Student: How does a binder hold a site that mixes greasy side chains with acidic ones? Here the target is an ASCH domain-containing protein from the Terrabacteria group, possibly just one domain of it, and the binder is a 76-residue minibinder.

Target: MAAIDVLRLHAAELAAALSADAEVLEEGDRLFVLLSKVSLPQGRFAVAASDVLFIGDKQYPLSSMDMFWVEREVVQPDGSVPQNADSIEQYLGRAWRRFSWHRNGVWRVDGNPLLDHFAFFEARLADVR

Starting binder: QRLASNEMRILDVSFEVDEDGSFEFSVEYRQAGRIIFRVINVPRDPSNRRSDRRYKRYYKLGQDLLAESERQRRAQ

Here is the predicted structure of the unmutated complex.
Amino acid sequence: MAAIDVLRLHAAELAAALSADAEVLEEGDRLFVLLSKVSLPQGRFAVAASDVLFIGDKQYPLSSMDMFWVEREVVQPDGSVPQNADSIEQYLGRAWRRFSWHRNGVWRVDGNPLLDHFAFFEARLADVR
Amino acid sequence: QRLASNEMRILDVSFEVDEDGSFEFSVEYRQAGRIIFRVINVPRDPSNRRSDRRYKRYYKLGQDLLAESERQRRAQ
């Protein structure tokens, strides 16, 4: 069973937990998890929802994920760029805003590390300035 | 390290469709010396476009895992 199939199983569990769509895509040596229209913390950003991208590689789940990518429009309500989010990158034919925040926790290779990574994403968005 | 292979060995796959069209598949596999068991339940809601797309995607995943399980068995 290839890494992409494991990620698809993990993404199915995450999608069920969110009542949202999660799609796994491959481009080159990268694996992507695309979450559609994830609700953002109310009043914290200029938009109420965003597509979200997580990026891994073909060593998943042994290899870790880090950082997260959202739509370019995910800025502060006054239009200012959030802390550590001034980079724009191109993936899957789209522009993405990279939140360059690093995990402090252990990457656990058993269970579902994609769920752990989504929890990291949520925690960081709640704390961004 | 080298002992932690990226290749996951499928031990068992089951795929069952219920009378209402909902389905469940399960996969048991070995990775890094551990046995892992996953179950995916997918309800059928053809009136919702996103639910229907998700249904089709996971139905195909279940079929692909059955096929992969057969390939791994033959490679014994």
């Amino acid at each position: 069973m290839a890494a992409i199939d494991v990620l698809r199983l993990h993404a199915a569990e995450l999608a069920a937990a969110l009542s949202a769509d999660a799609e796994v895509l491959e481009e080159g040596d990268r694996l992507f998890v695309l979450l559609s229209k994830v609700s953002l913390p109310q009043g914290r950003f200029a938009v109420a929802a965003s597509d979200v991208l997580f990026i891994g590689d073909k060593q998943y789940p042994l290899s870790s994920m880090d950082m997260f990518w959202v739509e370019r429009e995910v800025v502060q309500p006054d239009g200012s760029v959030p802390q550590n989010a001034d980079s724009i990158e191109q993936y899957l034919g789209r522009a993405w805003r990279r939140f360059s925040w690093h995990r402090n926790g252990v990457w656990r290779v058993d269970g579902n590390p994609l769920l752990d990574h989504f929890a990291f994403f949520e925690a960081r968005l709640a704390d961004v300035r | 390290q080298r002992l932690a292979s990226n290749e996951m060995r499928i031990l068992d796959v089951s795929f069952e469709v219920d009378e209402d069209g909902s389905f469940e598949f399960s996969v048991e596999y070995r990775q890094a010396g551990r046995i892992i068991f996953r179950v995916i339940n997918v309800p059928r809601d053809p009136s919702n476009r996103r639910s229907d797309r998700r249904y089709k995607r996971y139905y195909k995943l279940g079929q692909d895992l059955l096929a992969e399980s057969e390939r791994q068995r033959r490679a014994q």

Tutor: It has to cover the nonpolar surface without stranding charges away from water or a partner. The target offers Met1, a helix bearing Val6, Leu9 and Glu13, an acidic stretch at Asp21 and Glu23, and a loop with Pro61 and Leu62. The binder meets these with three strands, a helix and loops. Every structure and outcome here is computed, and none is measured.

Student: Taking the starting binder as the parent, the best design so far, what does the swap E7F do?

Tutor: Predicted affinity is essentially unchanged. The binder's loop residue Glu7 only grazes the target's Met1, whereas Phe7 lies against Pro61 and Leu62. Elsewhere, the binder's Arg53 loses its salt bridge to Asp21, and its Arg38 loses a hydrogen bond to the Gly111 backbone. Gains and losses may cancel, and the parent stays.

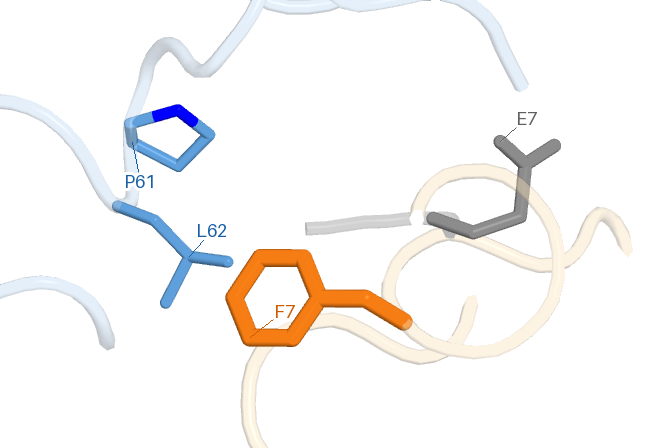
E7F near the target's Pro61 and Leu62, with the old binder laid onto the new pose; close-ups show the old side chain gray, the new one orange and target residues blue. These views use one predicted model apiece and draw its polar contacts as dashes; the text follows the consensus of the predictions, so the two can differ.

Student: What about N6G+L65K?

Tutor: That variant is predicted to bind worse. In the parent, loop residue Asn6 rests on the target's Gln59, and helix residue Leu65 touches Met1 and Asp5. Glycine removes a side chain and lysine adds a charge, but the variant has no dependable placement on the target, and either swap could be responsible.

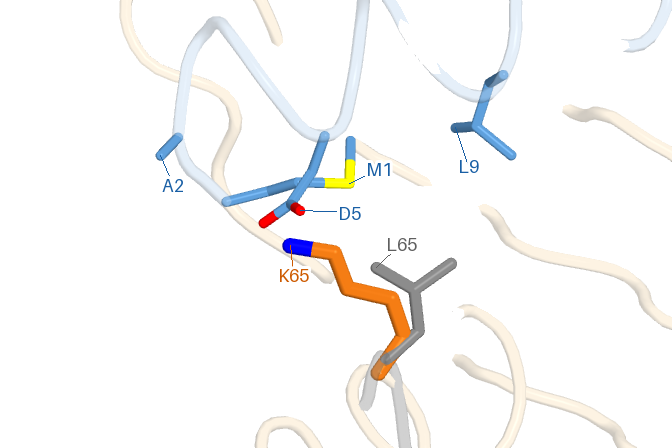
L65K overlaid on the parent's pose, near the target's Met1, Asp5 and Leu9.

Student: And M8W?

Tutor: Predicted affinity decreases. Met8, in the binder's first strand, makes a backbone-to-backbone hydrogen bond with the target's Met1 and nestles against Met1 and Val6. How the tryptophan variant docks is uncertain, but a rigid double ring may be too bulky for a space that flexible methionine fits.

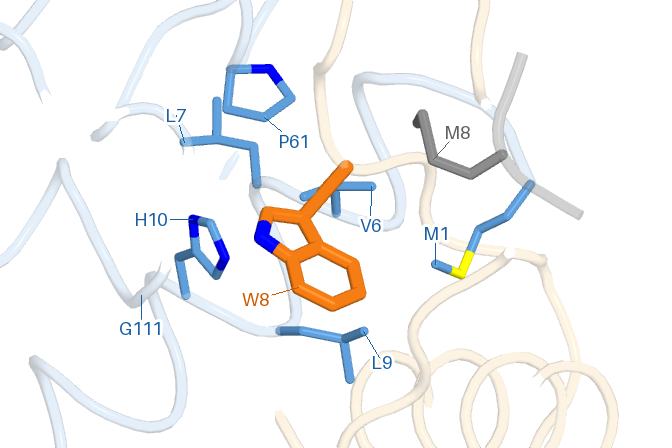
M8W overlaid on the parent's pose, with the target's Met1, Val6, Leu9 and Pro61.

Student: How does A4S+L65V fare?

Tutor: It is predicted to bind worse, with no clear binding arrangement. The binder's loop residue Ala4 merely brushes the target's Leu62, and serine makes it more polar. Valine at 65 is shorter than leucine and less suited to a helix, so it might not reach Met1 and Asp5. The two effects cannot be separated.

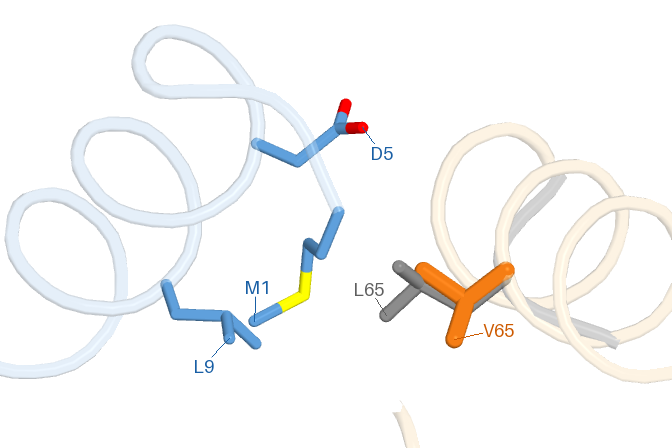
L65V overlaid on the parent's pose, beside the target's Met1, Asp5 and Leu9.

Student: What happens with N6T+M8Y?

Tutor: Predicted affinity decreases, and the binder's placement becomes unreliable. Threonine alters the residue touching the target's Gln59, while tyrosine puts a large ring where methionine meets Met1 and Val6. Crowding would agree with the tryptophan result, though the swap at 6 could contribute too.

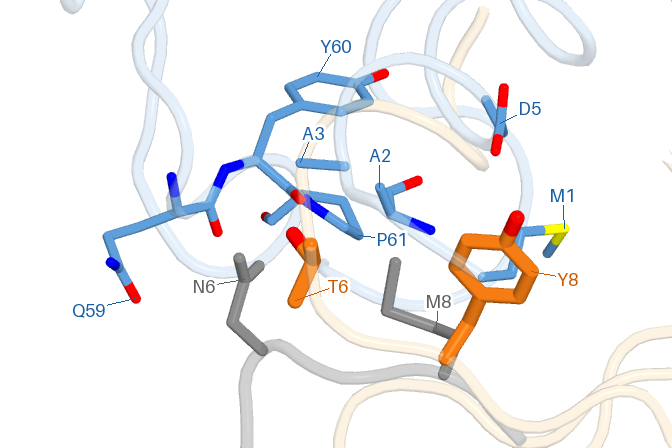
N6T+M8Y overlaid on the parent's pose, near the target's Met1, Gln59 and Pro61.

Student: And N6A by itself?

Tutor: It is predicted to bind worse, so a change at 6 alone is enough to hurt. Asparagine's amide may help it lie against the target's Gln59 or shape the binder's loop. With no trustworthy model of the alanine complex, both remain inferences.

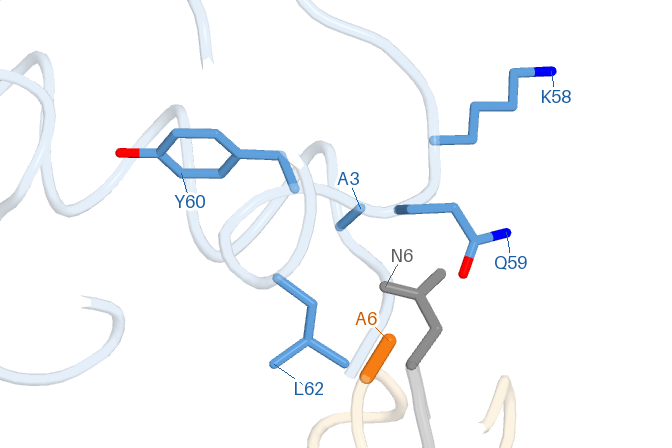
N6A overlaid on the parent's pose, near the target's Lys58, Gln59 and Tyr60.

Student: What does Y58F do?

Tutor: Predicted affinity decreases. Tyr58, on the binder's helix, leans on the target's Ala12. Phenylalanine keeps the ring and drops only the hydroxyl, yet the docking becomes uncertain. That suggests a role for the hydroxyl, although the parent's contacts don't explain it.

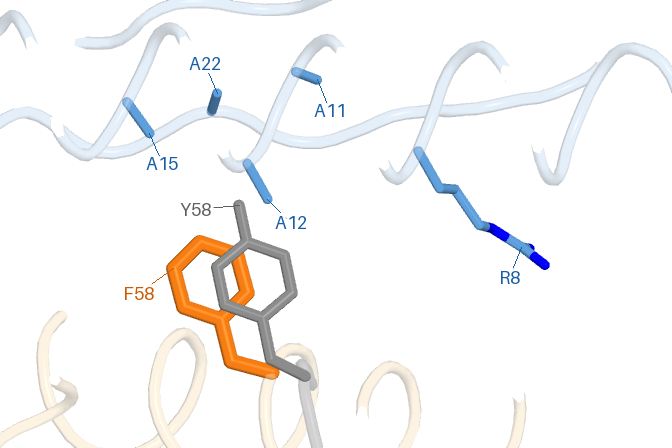
Y58F with the target's Arg8, Ala12, Ala15 and Ala22.

Student: How about R53E+R57H?

Tutor: This pair is predicted to bind worse. Both arginines, on the binder's helix, form salt bridges with the target's Asp21, and Arg57 also touches Glu23. Glutamate reverses one charge, and histidine is shorter and mostly neutral. The variant's geometry is unresolved, but a poorer charge match to this acidic patch is a likely cause.

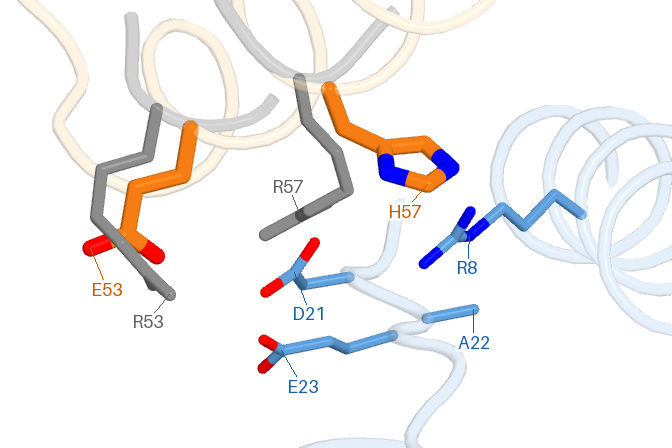
R53E+R57H overlaid on the parent's pose, near the target's Asp21, Ala22 and Glu23.

Student: And L65K on its own?

Tutor: Predicted affinity decreases, with no well-defined complex. Lysine might seem a good partner for the target's Asp5, but the parent's leucine also covers Met1. Together with the valine variant, this suggests that the position prefers a nonpolar side chain with leucine's reach.

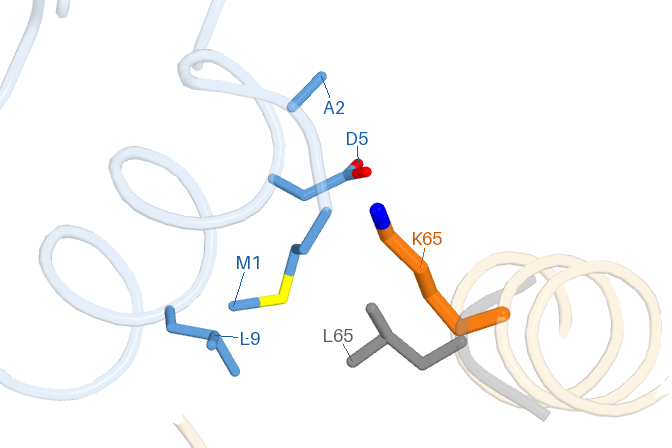
L65K overlaid on the parent's pose, with the target's Met1, Ala2, Asp5 and Leu9.

Student: What comes of E7K?

Tutor: The binder is predicted to bind worse, and where it sits is unclear. Glu7 has just a glancing contact with the target's Met1, which doesn't account for the result. Since phenylalanine is tolerated, the added positive charge is a likelier culprit than the missing acid.

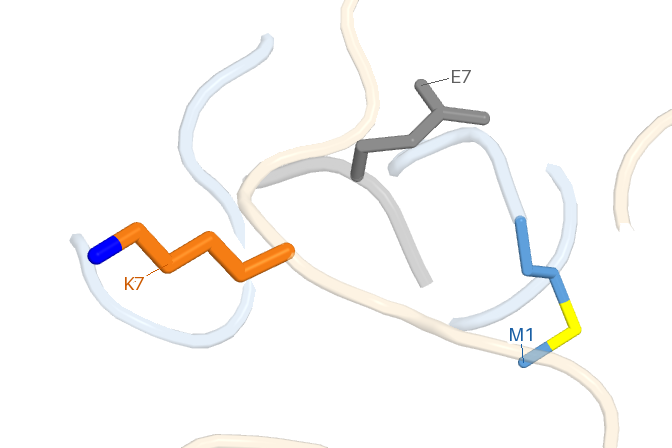
E7K beside the target's Met1.

Student: What about Q31L?

Tutor: Predicted affinity increases greatly. Gln31, in the binder's second strand, touches the target's Pro61, while Leu31 touches both Pro61 and Leu62. Leucine probably suits this greasy patch because it has no amide to strip of water. The binder's Val27 also gains contact with Met1, Tyr29 with Val6 and Ile40 with Glu13, although Leu65 loses Met1. This variant becomes the parent.

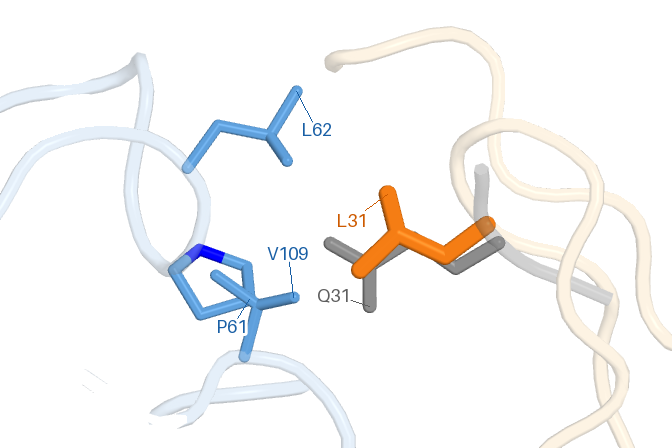
Q31L with the target's Pro61, Leu62 and Val109.

Student: With Leu31 in place, how does M8R+R38L do?

Tutor: It is predicted to bind far worse, and no convincing docking emerges. The parent's Met8 sits among the target's Met1, Ala2, Ala3 and Val6, poor surroundings for a charge. Arg38, in the binder's third strand, makes a salt bridge with Glu13 and a hydrogen bond to the Gly111 backbone, and leucine can make neither. Either swap, or both, could explain the loss.

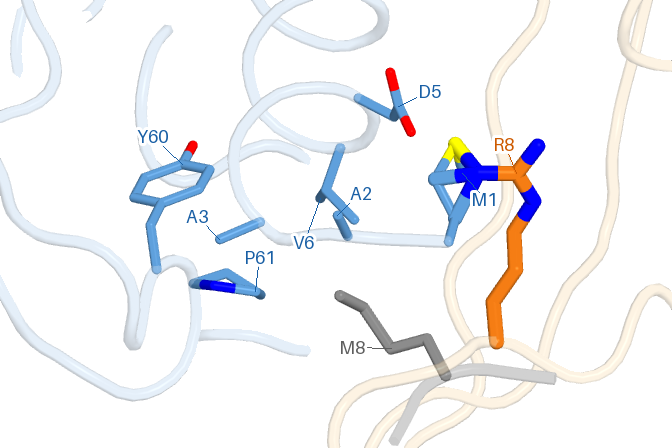
M8R with the target's Met1, Ala2, Ala3 and Val6.

Student: And V27A?

Tutor: Predicted affinity decreases sharply. Val27, in the binder's second strand, fits against the target's Met1 and Leu9. The alanine variant cannot be placed reliably, but trimming the side chain may leave a nonpolar gap, and alanine also supports a strand less well.

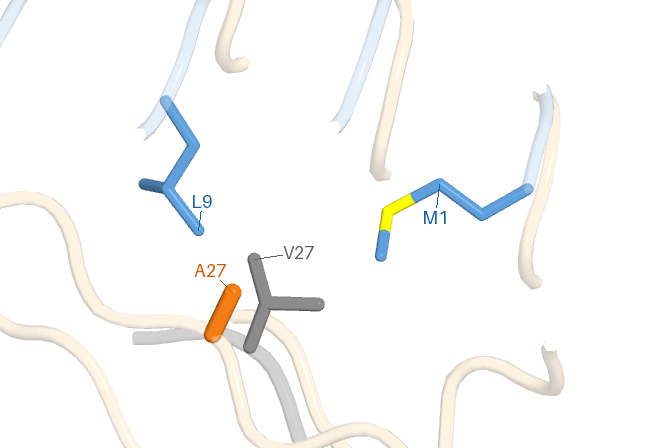
V27A beside the target's Met1 and Leu9.

Student: What does R54Q do?

Tutor: Predicted affinity holds about level. Arg54, on the binder's helix, only skims the target's Ala15, Ala16 and Ala20, while Gln54 settles against Ala15, Ala20 and Asp21. The binder's Arg57 gains a hydrogen bond to the Ala22 backbone, but its Arg38 loses the one to Gly111. The charge at 54 seems dispensable, and the parent is unchanged.

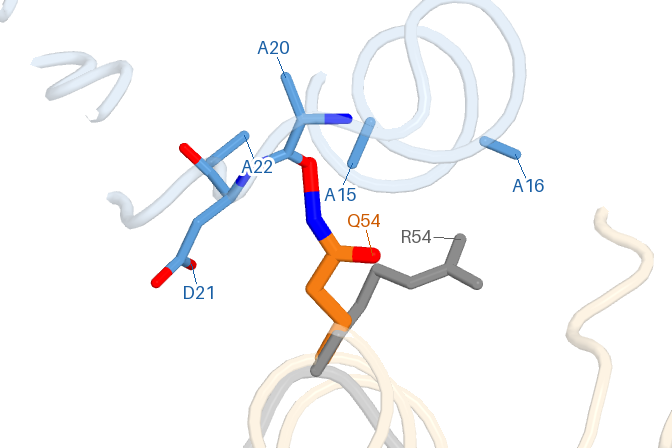
R54Q with the target's Ala15, Ala20 and Asp21.

Student: How does L61K fare?

Tutor: It is predicted to bind much worse. The binder's helix residue Leu61 lies against the target's Arg8 and Leu9. Lysine would bring a positive charge next to both another positive charge and a greasy side chain. That is a plausible reason, though the variant's own arrangement is in doubt.

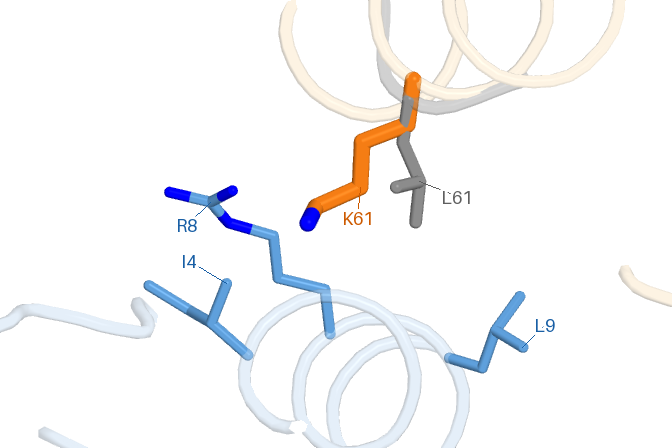
L61K overlaid on the parent's pose, near the target's Ile4, Arg8 and Leu9.

Student: And R50F?

Tutor: Predicted affinity decreases. Arg50, on the binder's helix, contacts the target's Ala20 and Asp21, and Phe50 keeps those contacts and adds Ser36. However, the binder's Tyr29 comes away from Val6, and its Leu65 from Asp5. Those losses, or the removal of a positive charge near Asp21, may outweigh what the ring adds.

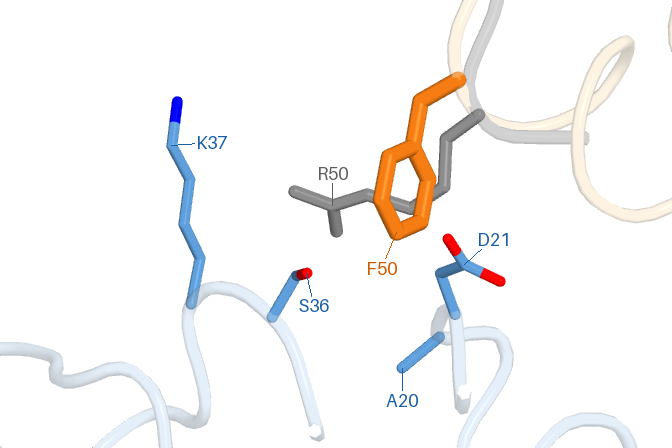
R50F with the target's Ala20, Asp21 and Ser36.

Student: What happens with M8L+R54Q?

Tutor: This variant is predicted to bind far better and becomes the parent. The binder's Leu8 stays against the target's Met1, Ala2 and Val6, without methionine's Ala3 contact or the backbone hydrogen bond to Met1. Gln54, unlike the loosely engaged arginine, hydrogen-bonds to the Ala20 backbone and touches Asp21.

Elsewhere, the binder's Ala32 reaches Leu62, Glu68 reaches Met1 and Arg57 bonds to the Ala22 backbone, while Val27 leaves Met1 and Arg38 loses its bond to Gly111. R54Q alone makes little difference, which points to Leu8 or to the combination, since M8L is never tested alone. Leucine may fill the space more snugly, being nonpolar, less flexible than methionine and smaller than the aromatics.

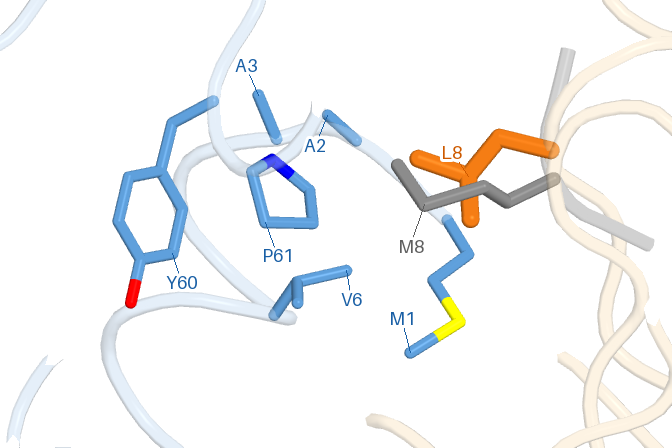
M8L with the target's Met1, Ala2, Ala3 and Val6.

Student: Which design is best overall?

Tutor: The one carrying M8L+Q31L+R54Q. It is predicted to bind far better than the starting binder, and its modelled interface is confident.

Final binder: QRLASNELRILDVSFEVDEDGSFEFSVEYRLAGRIIFRVINVPRDPSNRRSDRQYKRYYKLGQDLLAESERQRRAQ

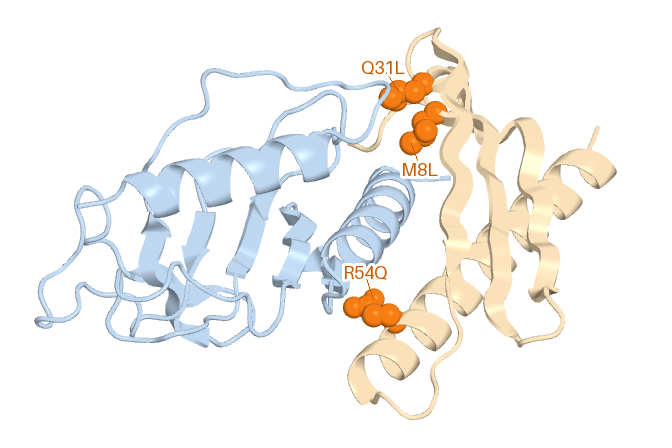
The whole final complex, with the target pale blue, the binder pale orange and side chains that differ from the start as orange spheres.

Student: So what does this target want from a binder?

Tutor: The predictions favor medium-sized nonpolar side chains over its greasy surface: the binder's Leu31 against the target's Pro61 and Leu62, Leu8 against Met1 and Val6, and Val27, Leu61 and Leu65 around Leu9.

Around these, they favor positive charges facing the target's acids, with the binder's Arg38 at Glu13 and Arg50, Arg53 and Arg57 around Asp21, although only Arg50 is tested singly. Neutral Gln54 fits beside Ala20. Asn6 is worth keeping, as is Tyr58, whose contacts in the final model include a hydrogen bond to the Ala22 backbone.

They argue against large rings or a charge at binder position 8, lysine at 7, 61 or 65, and shrinking Val27. Added contact is not enough by itself: phenylalanine at 7 or 50 reaches new target residues, but contacts elsewhere are lost and predicted affinity does not increase.